# Nanobody substitutions against arsenate reductase

The target is a bacterial arsenate reductase, or possibly one domain of it. The site combines a helix face with neighbouring loops and a short stretch of strand.

Target sequence: MKKAERPSRQTLEELVAKLEDPVEDLVRKDAKFKALGLDAAALVGQPARVVDLLVEHPELLQRPVLVRGDRAIIGRPRERVAPFLR

Starting nanobody (VHH): QWQLVESGGGLVQAGGSLRLSCTASGFTLSSRTVGWYRQTAGNEREWVALISINGSTLYADSVKGRFTISRDNAKNTVYLQMNSLKPEDTAVYYCTAPNTGGGTPSGRYWGQGTPVTVSS

The predicted pose of the binder on its target:
């Protein structure tokens, strides 16, 4: 069972604080996002809005999210992964 | 040499206020999300607040309504105004910013910390 699929608000806030990418990149802008009628522009530079959205719709969390100590990045494209881990 | 330097910590009575400052040299804070963390001995750092490049803020539940983060880009400085202080706010306070000047994530800058003691 993937308990991380529904992270707490506190967990998401801590992730946002570590994130080195734009905060809005944590939200997947896929078919589910569009079906909910959400506005991607409203999330730009808005950590509180991103956290609120992901608490309500954790399935929209962009994956993979790489966390290493006090740092976090979005692991997309995959070429970002090796430099981050080294 | 790149630095973040915190200041403004000290001893204060419960209910009192302090303003912490975080000043960068060797890089610019205006293009970065800046955060405050705090730490007690033997524990991991606890996130407190952040301010995004466009001025939007986020606060840990334990400090909402009592702490305010702000920035003064002309002074390359971020502040943490701490009001209604409680003994549980006692910690060393650190500021931090990502090292993203080259576009590829490459770590974080951390300050040395400024101790805050809140007496009951």
């Amino acid at each position: 069972m993937k308990k991380a699929e529904r992270p707490s608000r506190q967990t998401l806030e801590e992730l946002v604080a570590k994130l080195e990418d734009p905060v809005e990149d944590l939200v997947r802008k896929d078919a589910k996002f569009k079906a909910l009628g959400l506005d991607a522009a409203a999330l730009v530079g808005q950590p509180a809005r991103v956290v609120d959205l992901l608490v309500e719709h954790p399935e929209l969390l962009q994956r993979p999210v790489l966390v290493r100590g006090d740092r976090a990045i979005i692991g997309r494209p995959r070429e970002r992964v090796a430099p981050f881990l080294r | 040499q790149w630095q973040l330097v915190e200041s403004g910590g000290g001893l204060v009575q419960a209910g009192g206020s302090l303003r912490l400052s975080c000043t960068a040299s060797g890089f610019t804070l205006s293009s970065r999300t800046v955060g405050w963390y705090r730490q007690t001995a033997g524990n991991e750092r606890e996130w407190v607040a952040l301010i995004s490049i466009n001025g939007s803020t986020l606060y840990a539940d334990s400090v909402k309504g009592r702490f305010t983060i702000s920035r003064d880009n002309a002074k390359n400085t971020v502040y943490l105004q701490m009001n209604s202080l409680k003994p549980e706010d006692t910690a060393v306070y650190y500021c931090t910013a990502p090292n993203t000047g080259g576009g590829t994530p490459s770590g974080r800058y951390w300050g040395q910390g400024t101790p805050v003691t809140v007496s009951s």

Numbering runs sequentially along each chain and follows no antibody scheme. All structures and outcomes here come from computational prediction, and real binding may differ.

Initially, the binder's CDR2 region lies against target Glu13, Val16, Ala17 and Gly45 to Ala48. Its CDR3 loop reaches target Lys18, Glu20, Asp70, Arg71, Ile73 and Arg80. Each mutant is compared with the parent sequence, the best design so far.

## Ile53→Thr and Ser56→Gly

Q: What do Ile53→Thr and Ser56→Gly do in CDR2?

A: They are predicted to strengthen binding greatly, and both are carried forward. Position 53 has no stable target contact before or after. Ser56 hydrogen-bonds to target Gln46, whereas Gly56 only grazes target Gly45, Gln46 and Pro47. Losing a bond does not explain the gain, and neither substitution can be credited alone.

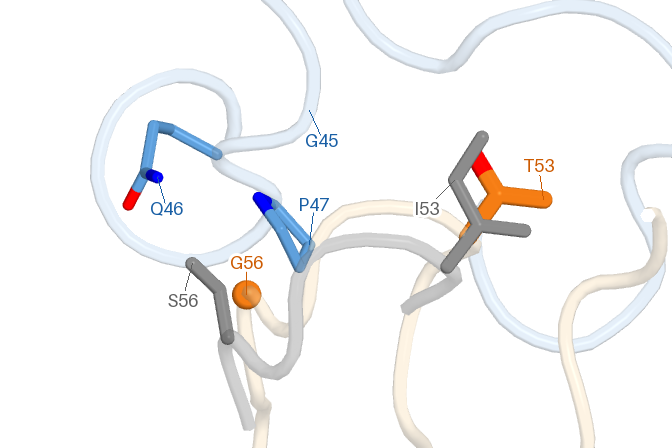
Ser56→Gly and Ile53→Thr, with old side chains gray, new ones orange, and target Gly45, Gln46 and Pro47 blue. These views use one predicted model apiece and draw its polar contacts as dashes; the text goes by what most predictions agree on, which may be fewer bonds.

## Gly107→Tyr

Q: How does Gly107→Tyr fare in CDR3?

A: Predicted affinity is lower. Glycine brushes target Glu20 and Arg71, while tyrosine brushes only Arg71. Binder Ser106 gains hydrogen bonds to that arginine, but binder Pro98 and Pro105 lose their packing against target Glu20 and Ile73, respectively. Binder Lys64 also nears the like-charged target Arg9. The ring may displace the loop.

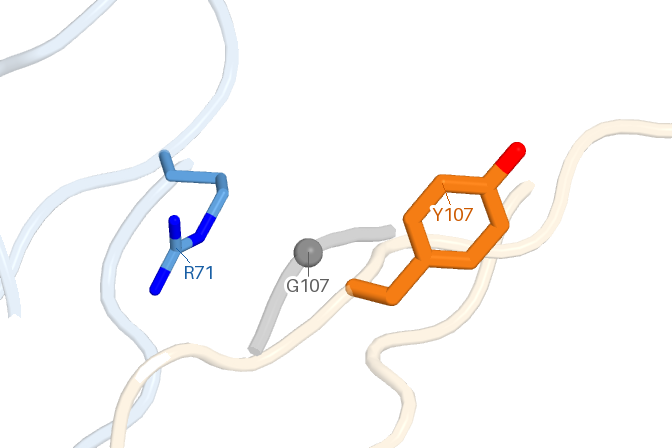
Gly107→Tyr beside target Arg71.

## Leu58→Val and Arg108→Glu

Q: What follows from Leu58→Val in CDR2 with Arg108→Glu in CDR3?

A: The mutant scores far below the parent sequence. Leu58 rests against target Glu13, Val16, Pro47 and Ala48. Arg108 hydrogen-bonds to the backbone of target Lys18 and lies against target Asp70 and Arg71. The mutant cannot be placed reliably, but valine has less reach, and glutamate could repel Asp70.

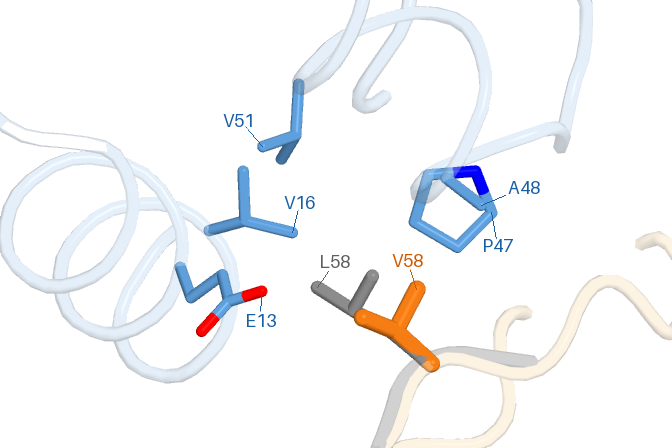
Leu58→Val laid onto the parent pose, with target Glu13, Val16, Pro47 and Ala48.

## Ser52→Glu and Leu58→Tyr

Q: How does CDR2 respond to Ser52→Glu with Leu58→Tyr?

A: Predicted affinity is much lower. Ser52 sits against target Gly45 and hydrogen-bonds to its backbone, while Leu58 covers the largely nonpolar patch around target Val16 and Pro47. No dependable pose emerges for the mutant. Either larger side chain might crowd this surface.

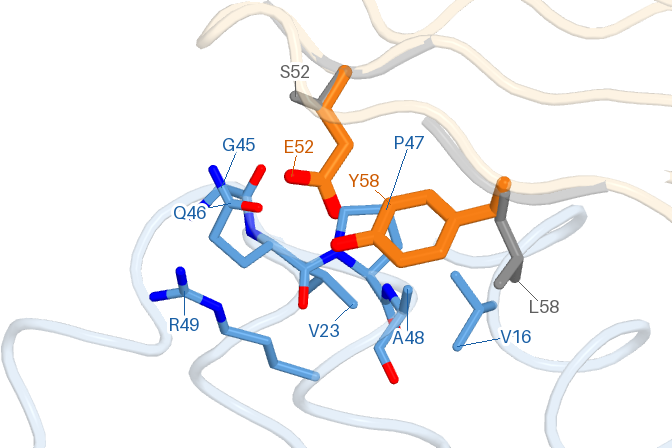
Ser52→Glu and Leu58→Tyr laid onto the parent pose, near target Val16, Gly45 and Pro47.

## Ser52→Gln and Gly107→Asn

Q: What happens with two amides, Ser52→Gln and Gly107→Asn?

A: The pair is predicted to weaken binding greatly. Glutamine replaces the short serine bonded to target Gly45, and asparagine adds bulk near target Glu20 and Arg71. The new contacts are uncertain. Both replacements are neutral, so size or loop shape is a likelier cause than charge.

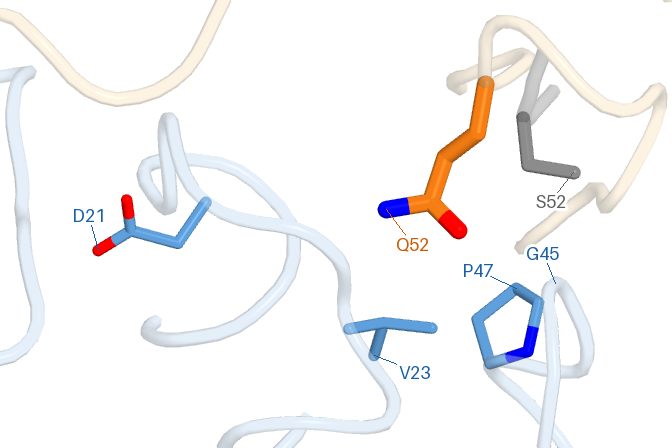
Ser52→Gln with target Asp21, Val23, Gly45 and Pro47.

## Pro105→Ile and Arg108→Tyr

Q: What is the effect of Pro105→Ile and Arg108→Tyr in CDR3?

A: This mutant scores far below the parent sequence, and its position on the target is unresolved. Proline stiffens the loop and packs against target Glu20 and Ile73. Arginine bonds to the backbone of target Lys18 and holds a positive charge near target Asp70. Losing either role could matter.

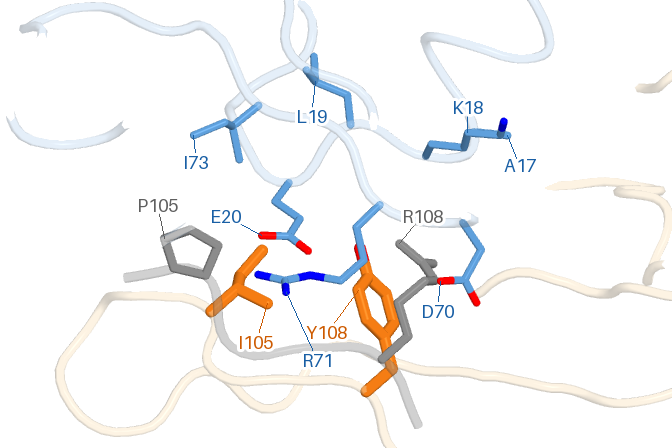
Pro105→Ile and Arg108→Tyr with target Lys18, Glu20, Asp70, Arg71 and Ile73.

## Gly56→Ala and Ser106→Asn

Q: Where do Gly56→Ala in CDR2 and Ser106→Asn in CDR3 leave the design?

A: It scores below the parent sequence. Both positions keep their light contacts, 56 with target Gly45 to Pro47 and 106 with target Glu20 and Arg71. Binder Asn54 gains a hydrogen bond to the backbone of target Gly45, but binder Pro98 stops packing against Glu20, which may contribute to the drop.

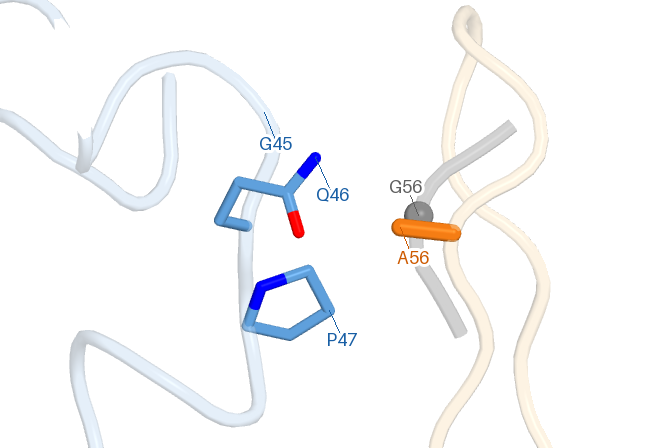
Gly56→Ala beside target Gly45, Gln46 and Pro47.

## Leu50→Gly

Q: What does Leu50→Gly do in CDR2?

A: It is predicted to weaken binding sharply. Leu50 covers target Val16, Ala17 and Pro47, and without it no reliable complex is found. Glycine has no side chain to bury against these nonpolar residues, which suggests that the leucine is a hydrophobic anchor.

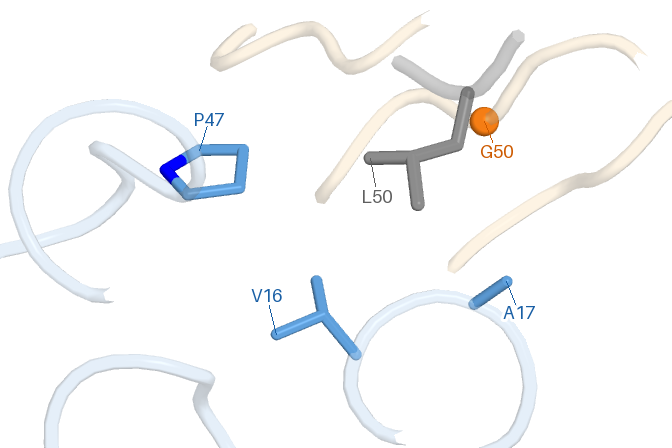
Leu50→Gly with target Val16, Ala17 and Pro47.

## Leu58→Lys and Pro105→Ser

Q: How do Leu58→Lys and Pro105→Ser perform together?

A: Predicted affinity is far lower, with no trustworthy pose. Lysine would bring a charge to the patch around target Val16 and Pro47, while serine lacks the ring that meets target Glu20 and Ile73. Either exchange of nonpolar for polar could be responsible.

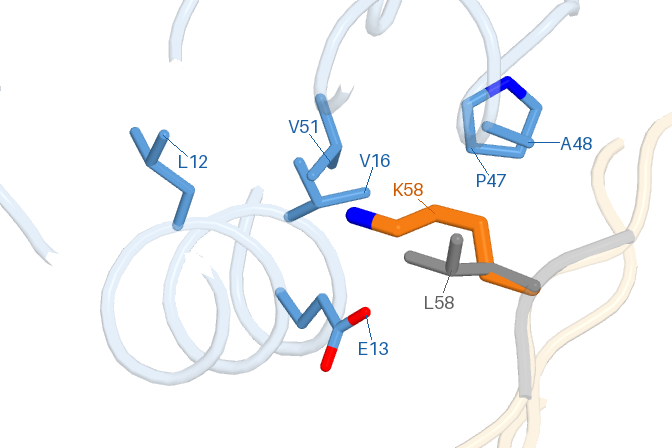
Leu58→Lys laid onto the parent pose, with target Glu13, Val16, Pro47 and Ala48.

## Asn54→Gly and Leu58→Met

Q: What comes of Asn54→Gly with Leu58→Met in CDR2?

A: Predicted affinity is about the same, and the parent sequence stays. Gly54 gives up asparagine's hydrogen bond to the backbone of target Val44 and its packing against target Gly45. Met58 still meets target Glu13, Val16 and Pro47, trading Ala48 for Val51. A flexible hydrophobic chain seems acceptable here, though the two effects may offset each other.

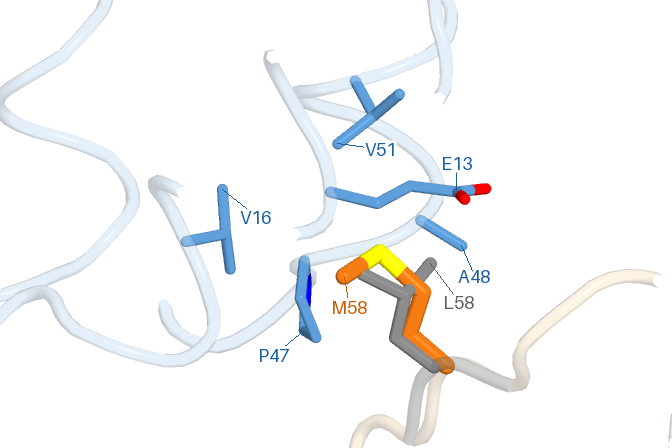
Leu58→Met with target Glu13, Val16, Pro47, Ala48 and Val51.

## Ser52→Gly

Q: How does Ser52→Gly fare alone?

A: It scores above the parent sequence and is carried forward. Serine's hydrogen bond to target Gly45 disappears, and glycine only skims target Gly45 and Pro47. However, the backbones of binder Thr53 and Asn54 now bond to the Gly45 backbone, suggesting that the loop can settle closer. Binder framework Arg45 gains a salt bridge to target Asp70, which loses packing from binder Arg108 and a hydrogen bond from binder Trp110.

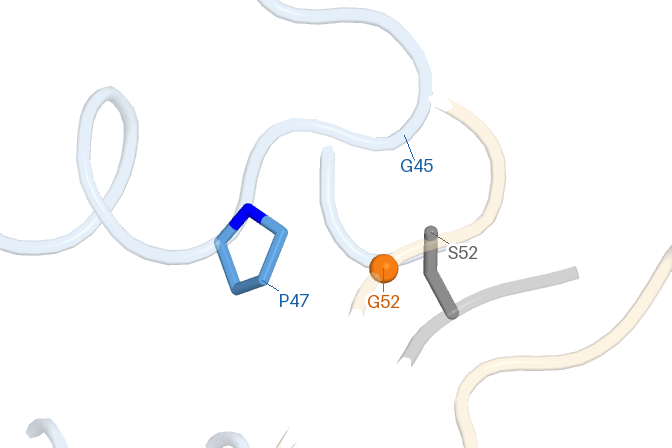
Ser52→Gly beside target Gly45 and Pro47.

## Gly107→Arg

Q: What does Gly107→Arg bring to CDR3?

A: It is predicted to weaken binding. In this parent sequence, the Gly107 backbone hydrogen-bonds to target Glu20, whereas arginine merely grazes target Arg71. Binder Ser106 switches its backbone bond from Glu20 to Arg71, and binder Trp110 regains its bond to target Asp70. As with tyrosine, a side chain here appears to disturb the fit around Glu20.

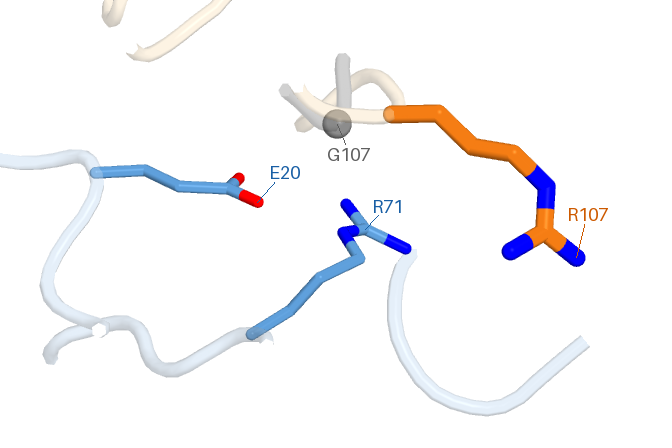
Gly107→Arg with target Glu20 and Arg71.

## Gly52→Ser and Thr53→Glu

Q: What if Gly52→Ser is combined with Thr53→Glu?

A: The mutant scores roughly level with the parent sequence and is not kept. Ser52 again hydrogen-bonds to target Gly45, while binder positions 53 and 54 lose their backbone bonds to that loop. The salt bridge to target Asp70 also goes. Added packing, of binder Leu58 against target Val16 and binder Pro105 against target Glu20, may compensate.

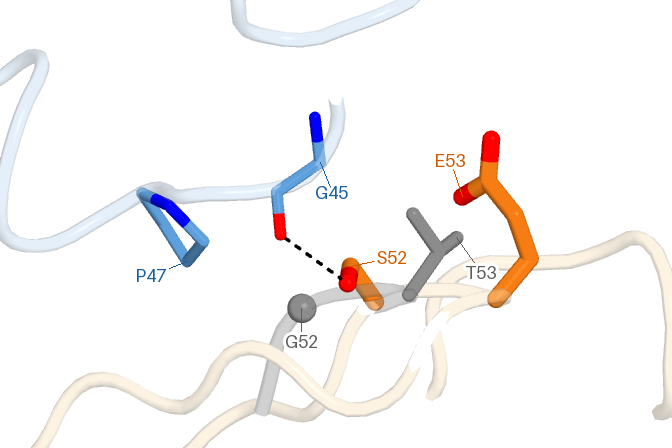
Gly52→Ser and Thr53→Glu near target Gly45 and Pro47.

## Gly52→Ile

Q: How does the interface respond to Gly52→Ile?

A: Predicted affinity is much lower. Isoleucine presses against target Gly45 and Pro47, which glycine only skims, and the binder shifts. Binder Leu50 leaves Pro47, binder Thr53 loses its bond to Gly45, and the salt bridge to target Asp70 breaks. Despite new packing by binder Leu58 and Arg108, the branched side chain seems to act as a wedge.

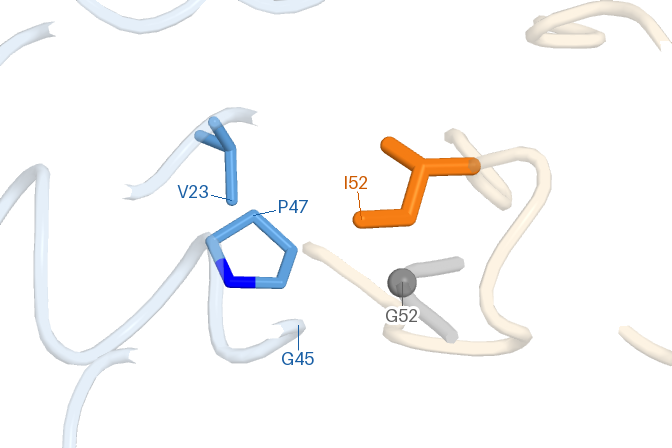
Gly52→Ile with target Val23, Gly45 and Pro47.

## Leu50→Met and Gly52→Phe

Q: What results from Leu50→Met with Gly52→Phe?

A: The pair scores far below the parent sequence and yields no credible pose. A ring in the tight space by target Gly45 and Pro47 probably crowds the interface. Whether methionine can replace leucine against target Val16, Ala17 and Pro47 remains open.

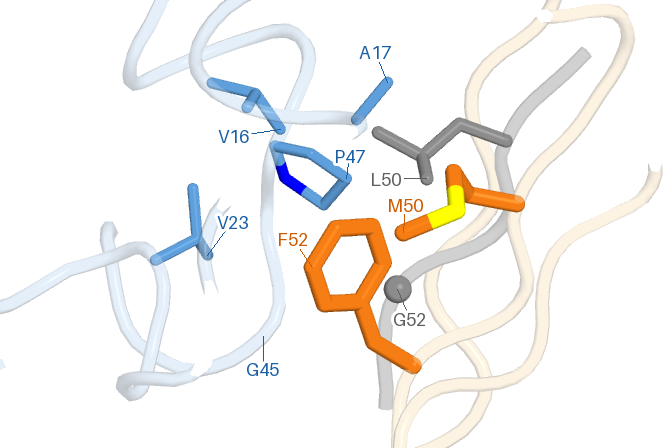
Leu50→Met and Gly52→Phe with target Val16, Ala17, Gly45 and Pro47.

## Thr57→Arg and Leu58→Thr

Q: How do the CDR2 neighbours Thr57→Arg and Leu58→Thr fare?

A: They are predicted to weaken binding greatly. Position 57 only brushes target Ala48 either way. Thr58 hydrogen-bonds to target Glu13 but loses leucine's packing against target Glu13, Pro47 and Ala48. Binder Ser106 also loses its bond to target Glu20. The new polar contact seems a poor exchange for hydrophobic packing, although the substitutions are not separated.

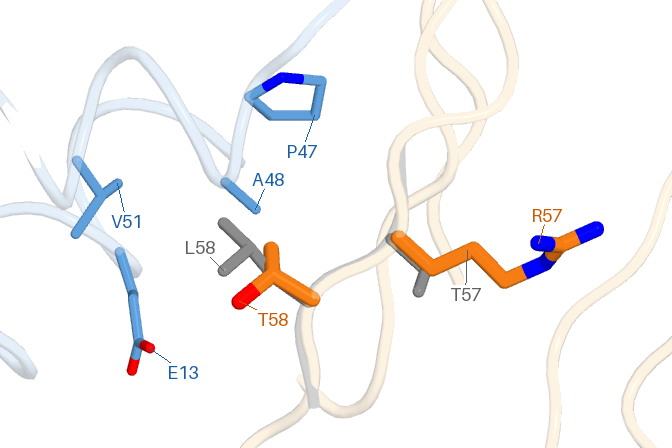
Thr57→Arg and Leu58→Thr with target Glu13, Pro47, Ala48 and Val51.

## Gly55→Asp and Asn99→Arg

Q: What do Gly55→Asp in CDR2 and Asn99→Arg in CDR3 do?

A: Predicted affinity is higher, and both are kept. Gly55 grazes target Gly45, and Asp55 also grazes target Gln46. Position 99 has no lasting target contact in either form. The backbone bond to Gly45 passes from binder Thr53 to Gly56, and binder Trp110 gains a hydrogen bond to target Asp70. The benefit may be indirect and cannot be assigned to one substitution.

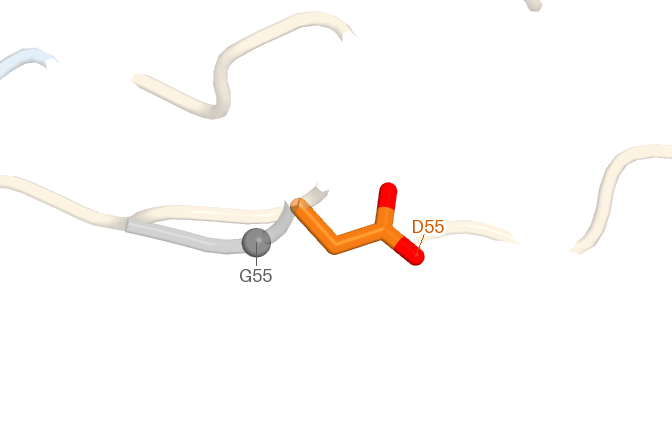
Gly55→Asp, with no target residue close enough to be drawn.

## The resulting design

The best design carries Ser52→Gly, Ile53→Thr, Gly55→Asp, Ser56→Gly and Asn99→Arg. Its predicted affinity is far higher than the starting nanobody's, and its interface is modelled with confidence.

Final sequence: QWQLVESGGGLVQAGGSLRLSCTASGFTLSSRTVGWYRQTAGNEREWVALIGTNDGTLYADSVKGRFTISRDNAKNTVYLQMNSLKPEDTAVYYCTAPRTGGGTPSGRYWGQGTPVTVSS

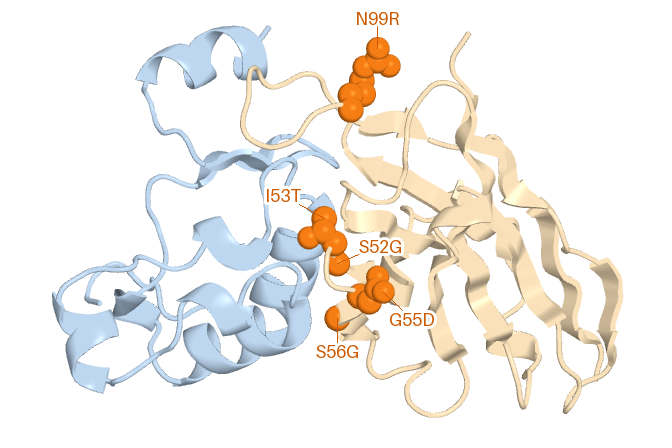
The whole final complex, with the target pale blue, the binder pale orange and side chains that differ from the start as orange spheres.

## What this target wants from a binder

The predictions favor hydrophobic side chains at binder positions 50 and 58, covering the patch around target Val16, Ala17 and Pro47 alongside framework Trp47. Leucine suits both, and methionine appears tolerable at 58. Mutants with valine, threonine, tyrosine or lysine at 58 score far lower, though each carries a second substitution.

Near target Gly45, they favor a compact CDR2 that bonds through its backbone. Position 52 does best with glycine, tolerates serine and fares badly with the larger residues tried. Glycine also appears suitable at 56, on evidence from paired substitutions.

In CDR3, they favor keeping Pro98 against target Glu20, Pro105 against target Ile73, Arg80 and Phe84, and Gly107 bonding through its backbone to Glu20. Binder Arg108 bonds to the backbone of target Ala17 and Lys18, while framework Arg45 and Trp110 engage target Asp70. The changes they most clearly disfavor are adding bulk at 52 or 107 and removing the hydrophobic side chain at 50.